# Minibinder design against a bacterial thioesterase

The target is a bacterial thioesterase.

Target sequence: MSTAVRPATSEFIAFAQSWRFRLYLLRMLPSAFFAGLRVRAISPTECAVSVPFRWFSQNPFRSIYFACLAMGGELAAGLLAMAHLHRLQPSVSMLVTHCEAEFVKKATDVAVFTCADGDLLRSAIEESVRSGEGCTVPVRSVGRNAAGEIVALFTITWSFRPRQPRAMAPLAEVQS

Starting binder: DDAEEIRRLRARAVEGDREAARAYVRLGRRVNERDIREALAEKRERRARRGPNADVPDEDEYVG

Predicted starting complex, target first:
Amino acid sequence: MSTAVRPATSEFIAFAQSWRFRLYLLRMLPSAFFAGLRVRAISPTECAVSVPFRWFSQNPFRSIYFACLAMGGELAAGLLAMAHLHRLQPSVSMLVTHCEAEFVKKATDVAVFTCADGDLLRSAIEESVRSGEGCTVPVRSVGRNAAGEIVALFTITWSFRPRQPRAMAPLAEVQS
Amino acid sequence: DDAEEIRRLRARAVEGDREAARAYVRLGRRVNERDIREALAEKRERRARRGPNADVPDEDEYVG
């Protein structure tokens, strides 16, 4: 049970809203940077990411390329996971193991993806630490156009696994 | 009206209004389940209503 947001989670959230996050994307996730993805809101439970309709994000049919939509949908969930993993001890790896998409309407203007499953992600991360085993959780990201209409839905299944304690794994293998 | 509030808050959020962005996410949390259900039902109904004419995809279905 969590009664409060970890300070490290708040630190990551502040970072994700800062100008330094743009630099981080350029260096570490350039596809998201050049596609123009922007974090519009983030809290411990919710995140909103915009995907613009522009030359670099378009498909040949005058709409947003589905891969850019998927990037936005995934990033909205992934940032929530990263916020709860930030400086967590023991460290926990994160991996997308499954992605489902429903494309409802053509996206011809800025699509904004929201994920409200931060508590599910936190709970899965905490369970993986508690049990010492992997834990998976599907979360949903909803994309809407300027008119407020749903254009795409992504279900992203995240797998969290504590890195076996290096003090227990590498030292235990050698010294126990 | 939720639809109009969604449009208004989203527009402000895209322009960088952080409070509007937070309000937009909170509103979505309240309405998404209904709106998703309705959107998927509408998509199914659109496809069903195309009958014999549905063999030619329209642009609204292609998101490639």
């Amino acid at each position: 049970m969590s009664t409060a947001v970890r300070p490290a989670t708040s630190e990551f959230i502040a970072f994700a809203q800062s100008w330094r996050f743009r630099l981080y994307l350029l260096r570490m996730l350039p596809s998201a940077f050049f596609a123009g993805l922007r974090v519009r809101a983030i809290s411990p439970t919710e995140c909103a990411v915009s995907v613009p309709f522009r030359w670099f994000s378009q498909n040949p049919f005058r709409s947003i390329y589905f891969a850019c939509l998927a990037m936005g949908g995934e990033l909205a969930a992934g940032l929530l996971a990263m916020a709860h993993l930030h400086r967590l001890q023991p460290s926990v790896s994160m991996l997308v193991t499954h992605c489902e998409a429903e494309f409802v309407k053509k996206a011809t203007d800025v699509a904004v993806f929201t994920c409200a499953d931060g508590d599910l992600l936190r709970s899965a991360i905490e369970e993986s630490v508690r049990s010492g085993e992997g834990c998976t959780v599907p979360v949903r990201s909803v994309g809407r156009n300027a008119a407020g209409e749903i254009v795409a839905l992504f279900t992203i299944t995240w797998s969290f696994r504590p890195r076996q304690p290096r003090a227990m794994a590498p030292l235990a293998e050698v010294q126990s | 009206d939720d639809a109009e509030e969604i449009r208004r808050l989203r527009a402000r959020a895209v322009e960088g209004d952080r409070e509007a962005a937070r309000a937009y996410v909170r509103l979505g949390r309240r309405v998404n389940e209904r709106d998703i259900r309705e959107a998927l039902a509408e998509k199914r109904e659109r496809r069903a209503r195309r009958g014999p004419n549905a063999d030619v995809p329209d642009e609204d279905e292609y998101v490639g």

All structures and binding effects described here are computed predictions, not experimental measurements.

## The two helices

Step 1 is D35→F in helix 2, where the binder's aspartate lies against target R144 and forms a salt bridge with it. Predicted binding shows a loss relative to the starting design, which is the current lead. The variant cannot be placed reliably, but a likely cost is the charge pair, which a neutral ring cannot supply.

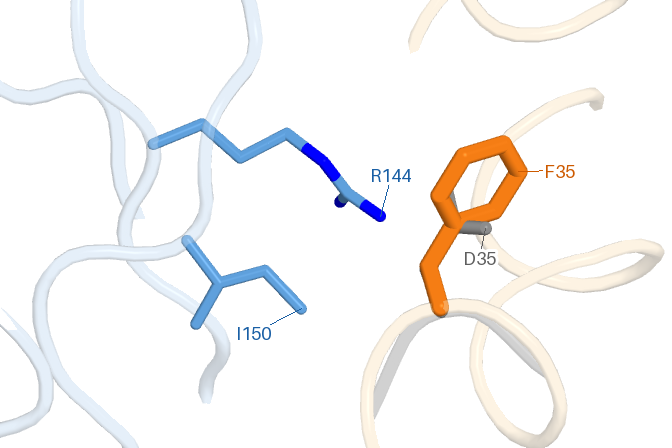
Binder change D35→F, with the old side chain in gray, the new one in orange, and target R144 and I150 in blue. Here and below, any dashes link polar atoms that lie close in one sampled model; the discussion ignores those that don't recur across predictions.

Step 2, V25→A, shortens a helix 2 side chain that rests on target E46. Relative to the current lead, it is predicted to strongly disfavor complex formation. No dependable pose emerges. Valine's two methyl groups probably fill space that alanine leaves empty.

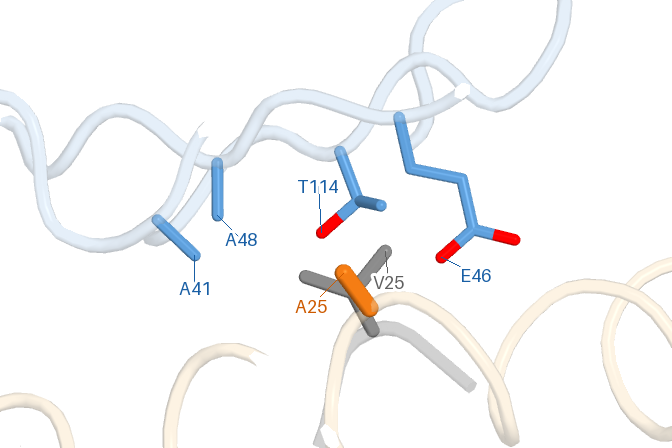
Binder change V25→A beside target A41, E46, A48 and T114.

Step 3 pairs R12→A in helix 1 with E38→R in helix 2. Neither original residue holds a lasting contact with the target. The predicted effect on binding is an improvement, and both changes enter the current lead. The new residues make no lasting contact either, and binder A39 eases away from target I150. The contacts do not explain the gain, and neither change can be credited alone.

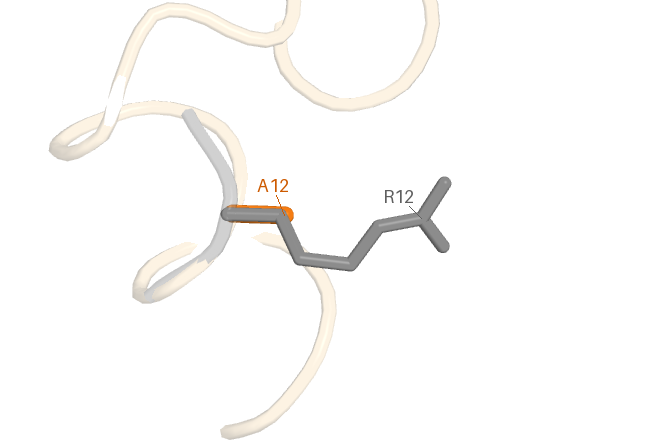
Binder change R12→A, with no target residue near enough to draw.

Step 4 is V14→G in helix 1. The valine's side chain touches target V110, while its backbone hydrogen-bonds to target R40. Modelled binding falls far below that of the current lead. The variant has no trustworthy pose. Glycine could still make a backbone bond, so the likelier costs are lost nonpolar contact and a more flexible helix.

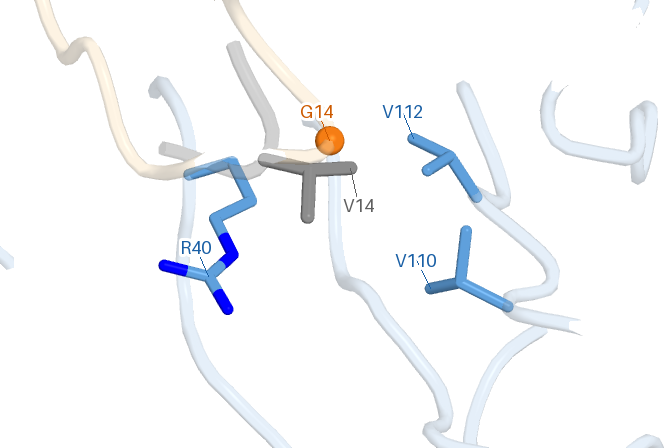
Binder change V14→G beside target R40, V110 and V112.

Step 5, L40→S, replaces a helix 2 leucine that sits against target E102 and L153. In the prediction, it strongly disfavors the complex compared with the current lead. The binder's placement becomes uncertain. Serine is short and polar, and presumably cannot cover the hydrophobic side chain of target L153.

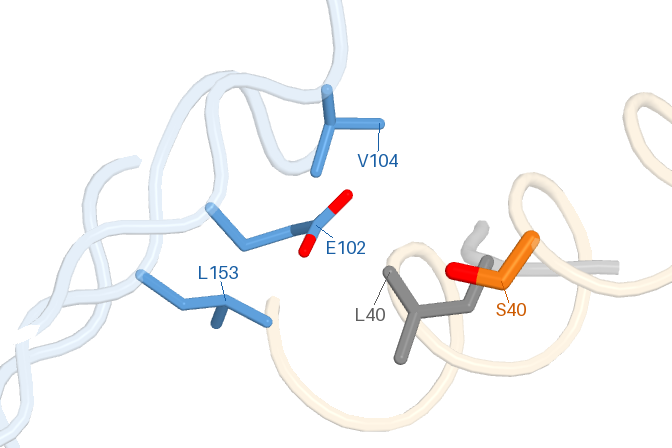
Binder change L40→S, overlaid on the earlier pose, with target E102, V104 and L153.

Step 6 is R10→K in helix 1. The arginine hydrogen-bonds to the backbone of target V110 and N145 and lies against target V112, N145 and A146. Judged against the current lead, the computed effect is a reduction in binding. Lysine keeps all these contacts and adds a bond to the backbone of target R144, so the contacts alone do not account for the loss. Its more concentrated charge may be harder to remove from water.

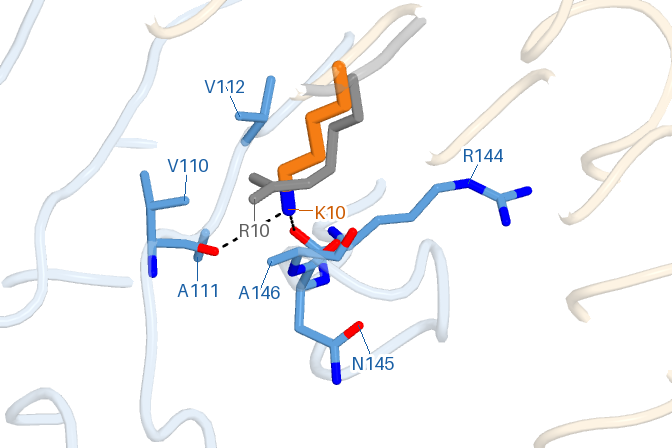
Binder change R10→K among target V110, V112, R144, N145 and A146.

Step 7 combines Y24→W and R29→H in helix 2. The tyrosine covers target V112 and T114. The arginine touches target E46 and A116, forming a salt bridge with the former and a hydrogen bond to the backbone of the latter. The predicted result is a large loss of binding relative to the current lead, and no reliable pose is found. Tryptophan may be too bulky, and the shorter, mostly neutral histidine is a poor salt-bridge partner, but their effects cannot be separated.

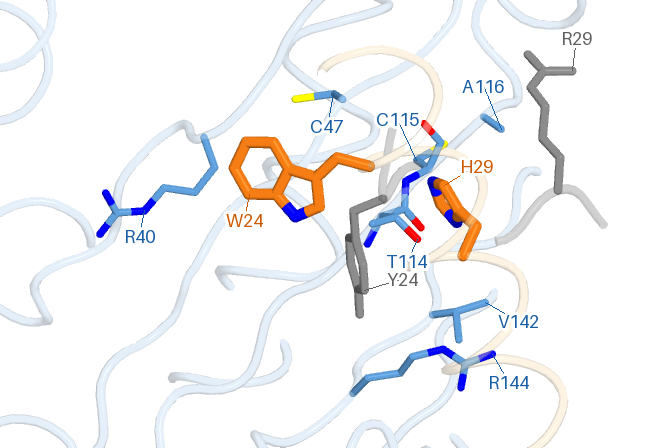
Binder changes Y24→W and R29→H, overlaid on the earlier pose, with target R40, T114, A116 and R144.

Step 8, A39→N, alters a helix 2 alanine that only grazes target V104 and I150. Relative to the current lead, it is expected to disfavor the complex strongly. Asparagine just brushes target V104, and binder R46 loses its hydrogen bond to that residue's backbone. A larger polar group may fit poorly here and disturb the contact farther along the helix.

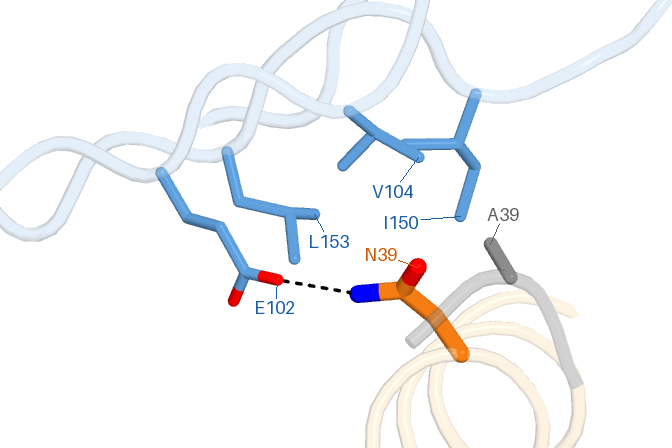
Binder change A39→N beside target E102, V104, I150 and L153.

Step 9 joins I6→V in helix 1 with E33→N in helix 2. The isoleucine contacts target R144 and G148, and the glutamate forms a salt bridge with target R140. The modelled effect is a large reduction in binding against the current lead. With the pose uncertain, the cause could be valine's shorter reach, asparagine's lack of charge, or both.

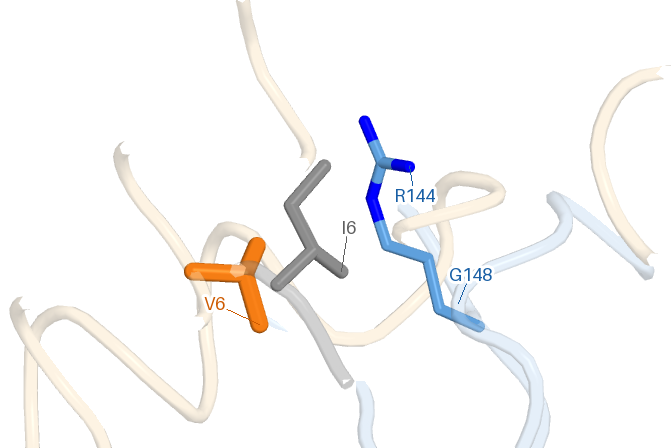
Binder change I6→V, overlaid on the earlier pose, with target R144 and G148.

## The binder's tail and the surface around target T114

Step 10 makes A13→E in helix 1 and Y62→F in the tail loop. The alanine lightly touches target R40, and the tyrosine rests on target F61. Predicted binding drops far below that of the current lead. The glutamate finds no stable partner, while the phenylalanine meets target F66, L69 and F103. The binder shifts, gaining helix 2 contacts but losing those of its I6 and R7. That loosening of helix 1 may be the cost, though either change could cause it.

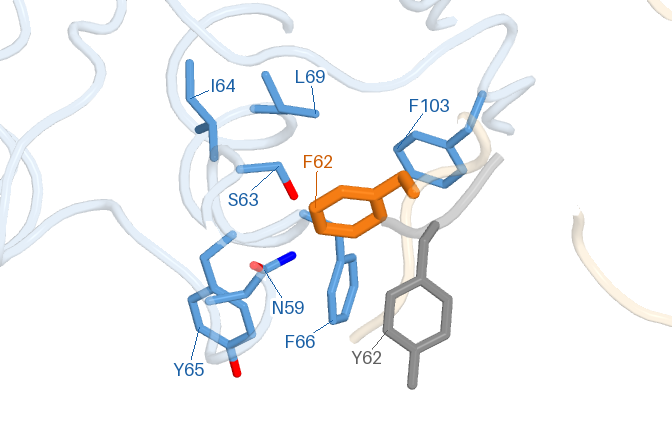
Binder change Y62→F near target N59, F66, L69 and F103.

Step 11 is G28→L, at a helix 2 glycine with no persistent target contact. It is predicted to favor complex formation relative to the current lead and is carried forward. Leucine reaches target T114 and R144, although binder Y24 loses contact with target V112 and binder D60 loses a backbone bond to target K106. The new side chain probably fills a vacant space, and leucine also suits a helix better than glycine does.

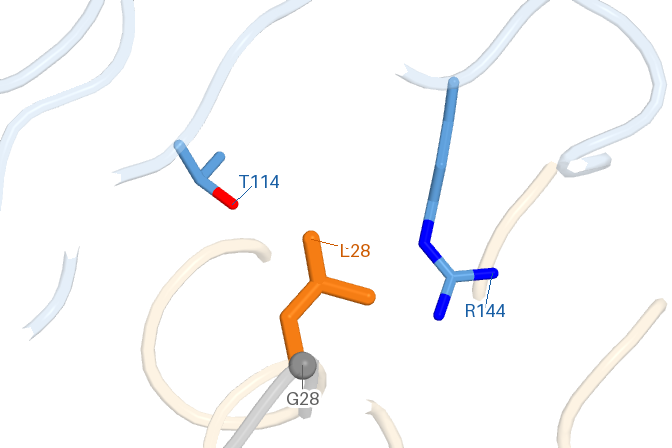
Binder change G28→L beside target T114 and R144.

Step 12 couples R7→W with L28→F. The helix 1 arginine leans on target A147, and the leucine on target T114 and R144. The computed effect on binding is a steep reduction from the current lead. Tryptophan makes no lasting contact, and phenylalanine touches target T114 and A116 in a shifted pose. Binder R10 loses its backbone partners, target V110 and N145. One or both rings may be too large for the original fit.

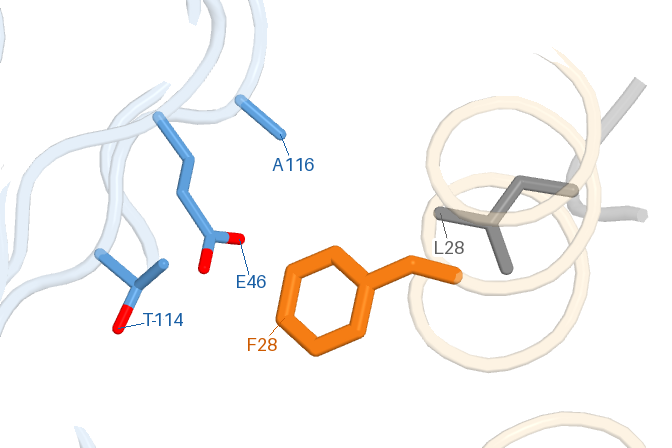
Binder change L28→F with target E46, T114 and A116, the old binder overlaid on the new pose.

Step 13, A13→F, enlarges the helix 1 alanine that skims target R40. Modelled binding shows a loss relative to the current lead. The ring settles against target R40 and V112, and hydrogen bonds to the target backbone appear elsewhere, but binder V14 loses its hold on target R40 and V110. The added bulk seems to displace a neighbor whose contacts are worth more.

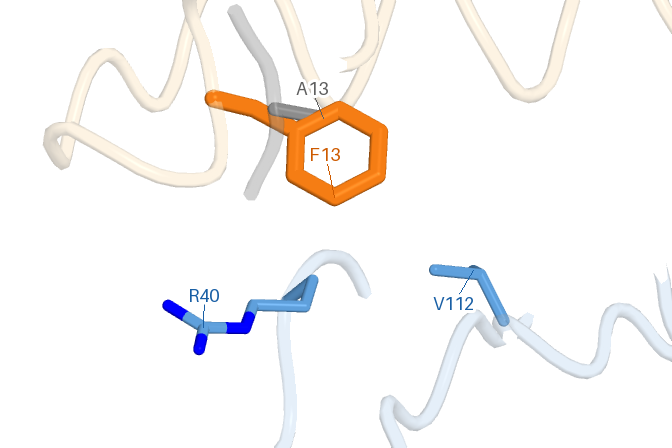
Binder change A13→F beside target R40 and V112.

Step 14 introduces R7→E and Y24→D, where the old residues touch target A147 and T114, respectively. Relative to the current lead, the pair is predicted to disfavor the complex. The glutamate has no steady partner, and the aspartate lies near the like charge of target E46. The pose moves, with binder R10 leaving target V110, V112 and N145 to pair with target E46. Repulsion and lost aromatic packing are plausible causes, but neither change is tested alone.

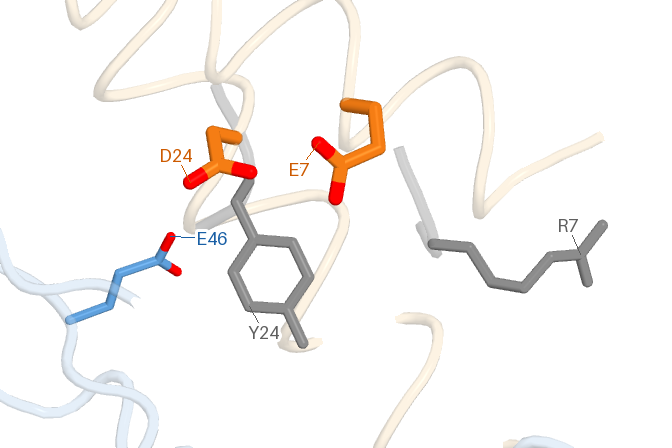
Binder changes Y24→D and R7→E with target E46, the old binder overlaid on the new pose.

Step 15, V25→G, removes the helix 2 side chain lying against target E46. The expected effect is a large reduction in binding compared with the current lead. Glycine makes only glancing contact with target T45, and the binder shifts. Its R29 gains a salt bridge to target D117, while its R7 and R10 lose contacts. Together with the alanine variant, this suggests that valine's bulk helps seat the helices.

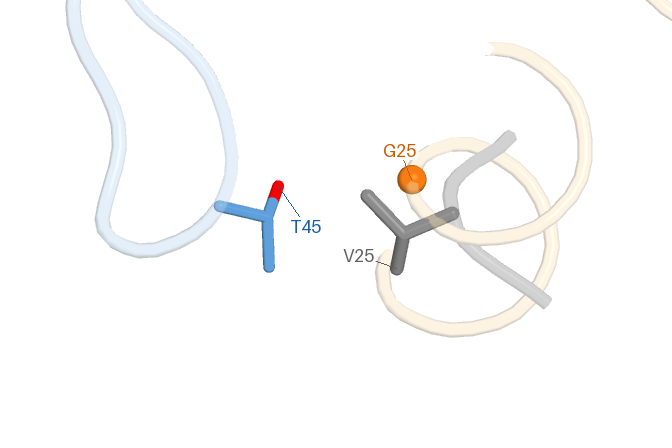
Binder change V25→G with target T45, the old binder overlaid on the new pose.

## Around target V112, R144 and K106

Step 16 is R10→Q. This helix 1 arginine bonds to the backbone of target V110 and N145 and touches target V112, N145 and A146. The predicted result is a gain in binding over the current lead, and the change is kept. Glutamine stays against target V112 and hydrogen-bonds to the backbone of target R144 and N145. Lysine reaches those same residues, so the advantage may come from a neutral amide that donates hydrogen bonds without bringing positive charge near target R144.

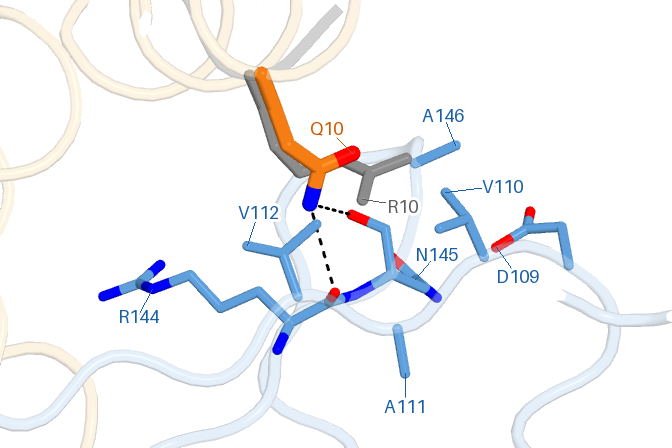
Binder change R10→Q among target V110, V112, R144, N145 and A146.

Step 17 makes V14→Y in helix 1 and A21→Y in helix 2. The valine touches target V110 and bonds through its backbone to target R40, on which the alanine also rests. The pair is computed to strongly disfavor the complex relative to the current lead. Binder Y14 only skims target V110 and V112, while binder Y21 stays on target R40. The tail gains contacts, but binder Q10 loses target V112 and R144. The rings together probably prop helix 1 away from the surface.

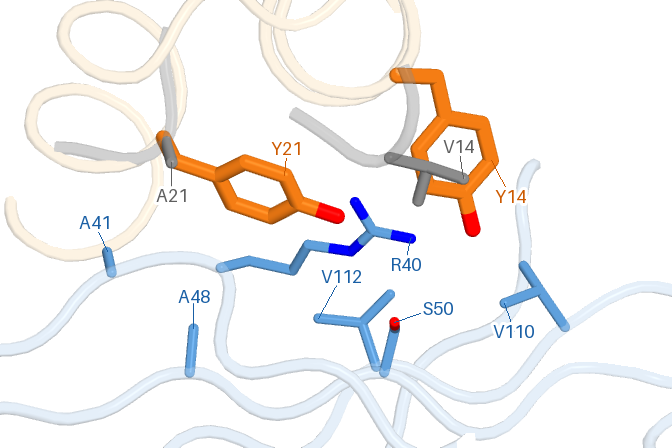
Binder changes V14→Y and A21→Y near target R40, A41, V110 and V112.

Step 18, E61→Q, neutralizes a tail residue that has no consistent target contact. Its predicted effect on binding is roughly neutral, and the current lead keeps E61. Glutamine also finds no partner, though binder P57 now touches target K106. The charge at this position appears to matter little.

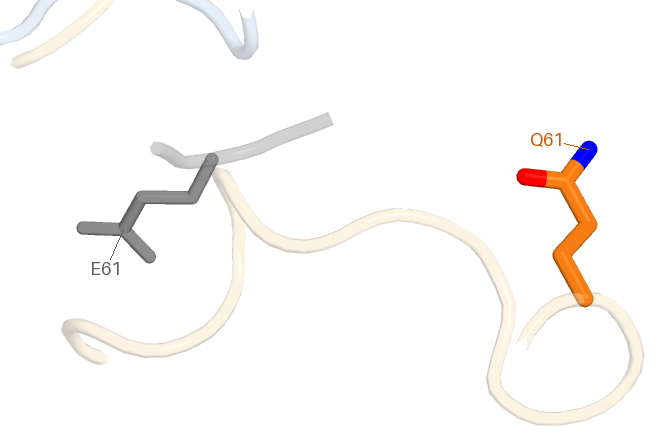
Binder change E61→Q, the old binder overlaid on the new pose, with no target residue near enough to draw.

Step 19 is L28→Y, at the helix 2 leucine that contacts target T114 and R144. Modelled binding shows a loss against the current lead, so leucine stays. Tyrosine keeps target R144 but not T114. Binder I6 also loses target R144, although binder Q10 picks up target A146. A long, flat ring seems to fit less well than a branched side chain, which is consistent with the paired change that placed phenylalanine here.

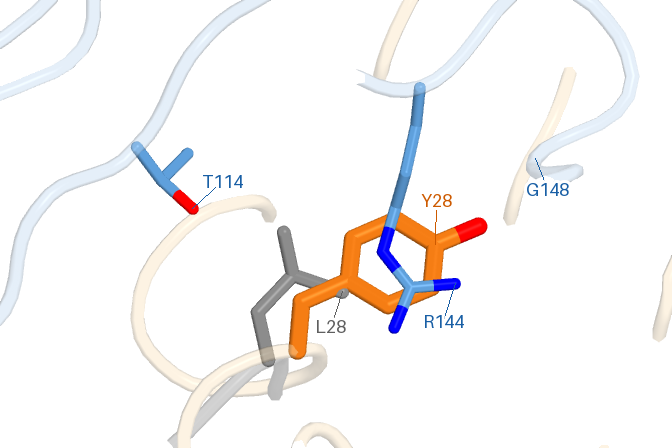
Binder change L28→Y beside target T114, R144 and G148.

## The whole interface

The best design comes from step 16 and carries R10→Q, R12→A, G28→L and E38→R. Its predicted binding is far better than that of the starting design, and its interface is modelled with confidence.

Final binder: DDAEEIRRLQAAAVEGDREAARAYVRLLRRVNERDIRRALAEKRERRARRGPNADVPDEDEYVG

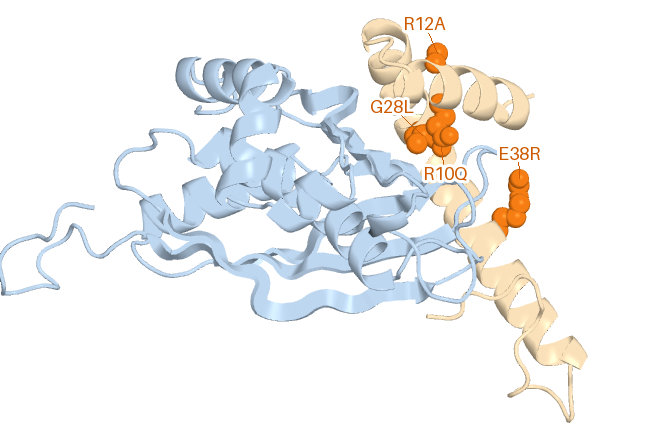
The final complex, with the target in pale blue, the binder in pale orange, and side chains that differ from the start as orange spheres.

On binder helix 1, the predictions favor a neutral hydrogen-bond donor at position 10, facing the backbone of target R144 and N145. They also favor a small residue at 13 and valine at 14, against target V110.

On helix 2, they favor branched nonpolar side chains: binder V25 on target E46, binder L28 on target T114 and R144, and binder L40 on target E102 and L153. Alanine suits position 39, and binder Y24 covers target V112 and T114. Complementary charges line this face, with binder R29, E33, D35 and K43 pairing with target E46, R140, R144 and E102, respectively, though only binder D35 is tested alone. In the tail, binder Y62 lies on target F66, L69 and F103, while position 61 tolerates losing its charge. Binder A12 and R38 are favored as a pair, for no evident structural reason.

The predictions argue against shrinking binder V14, V25 or L40, giving up salt bridges, or placing aromatic rings at positions 13 and 28. They favor filling an open space while both helices stay seated, since new contacts that come with a dislodged helix 1 repeatedly accompany weaker predicted binding.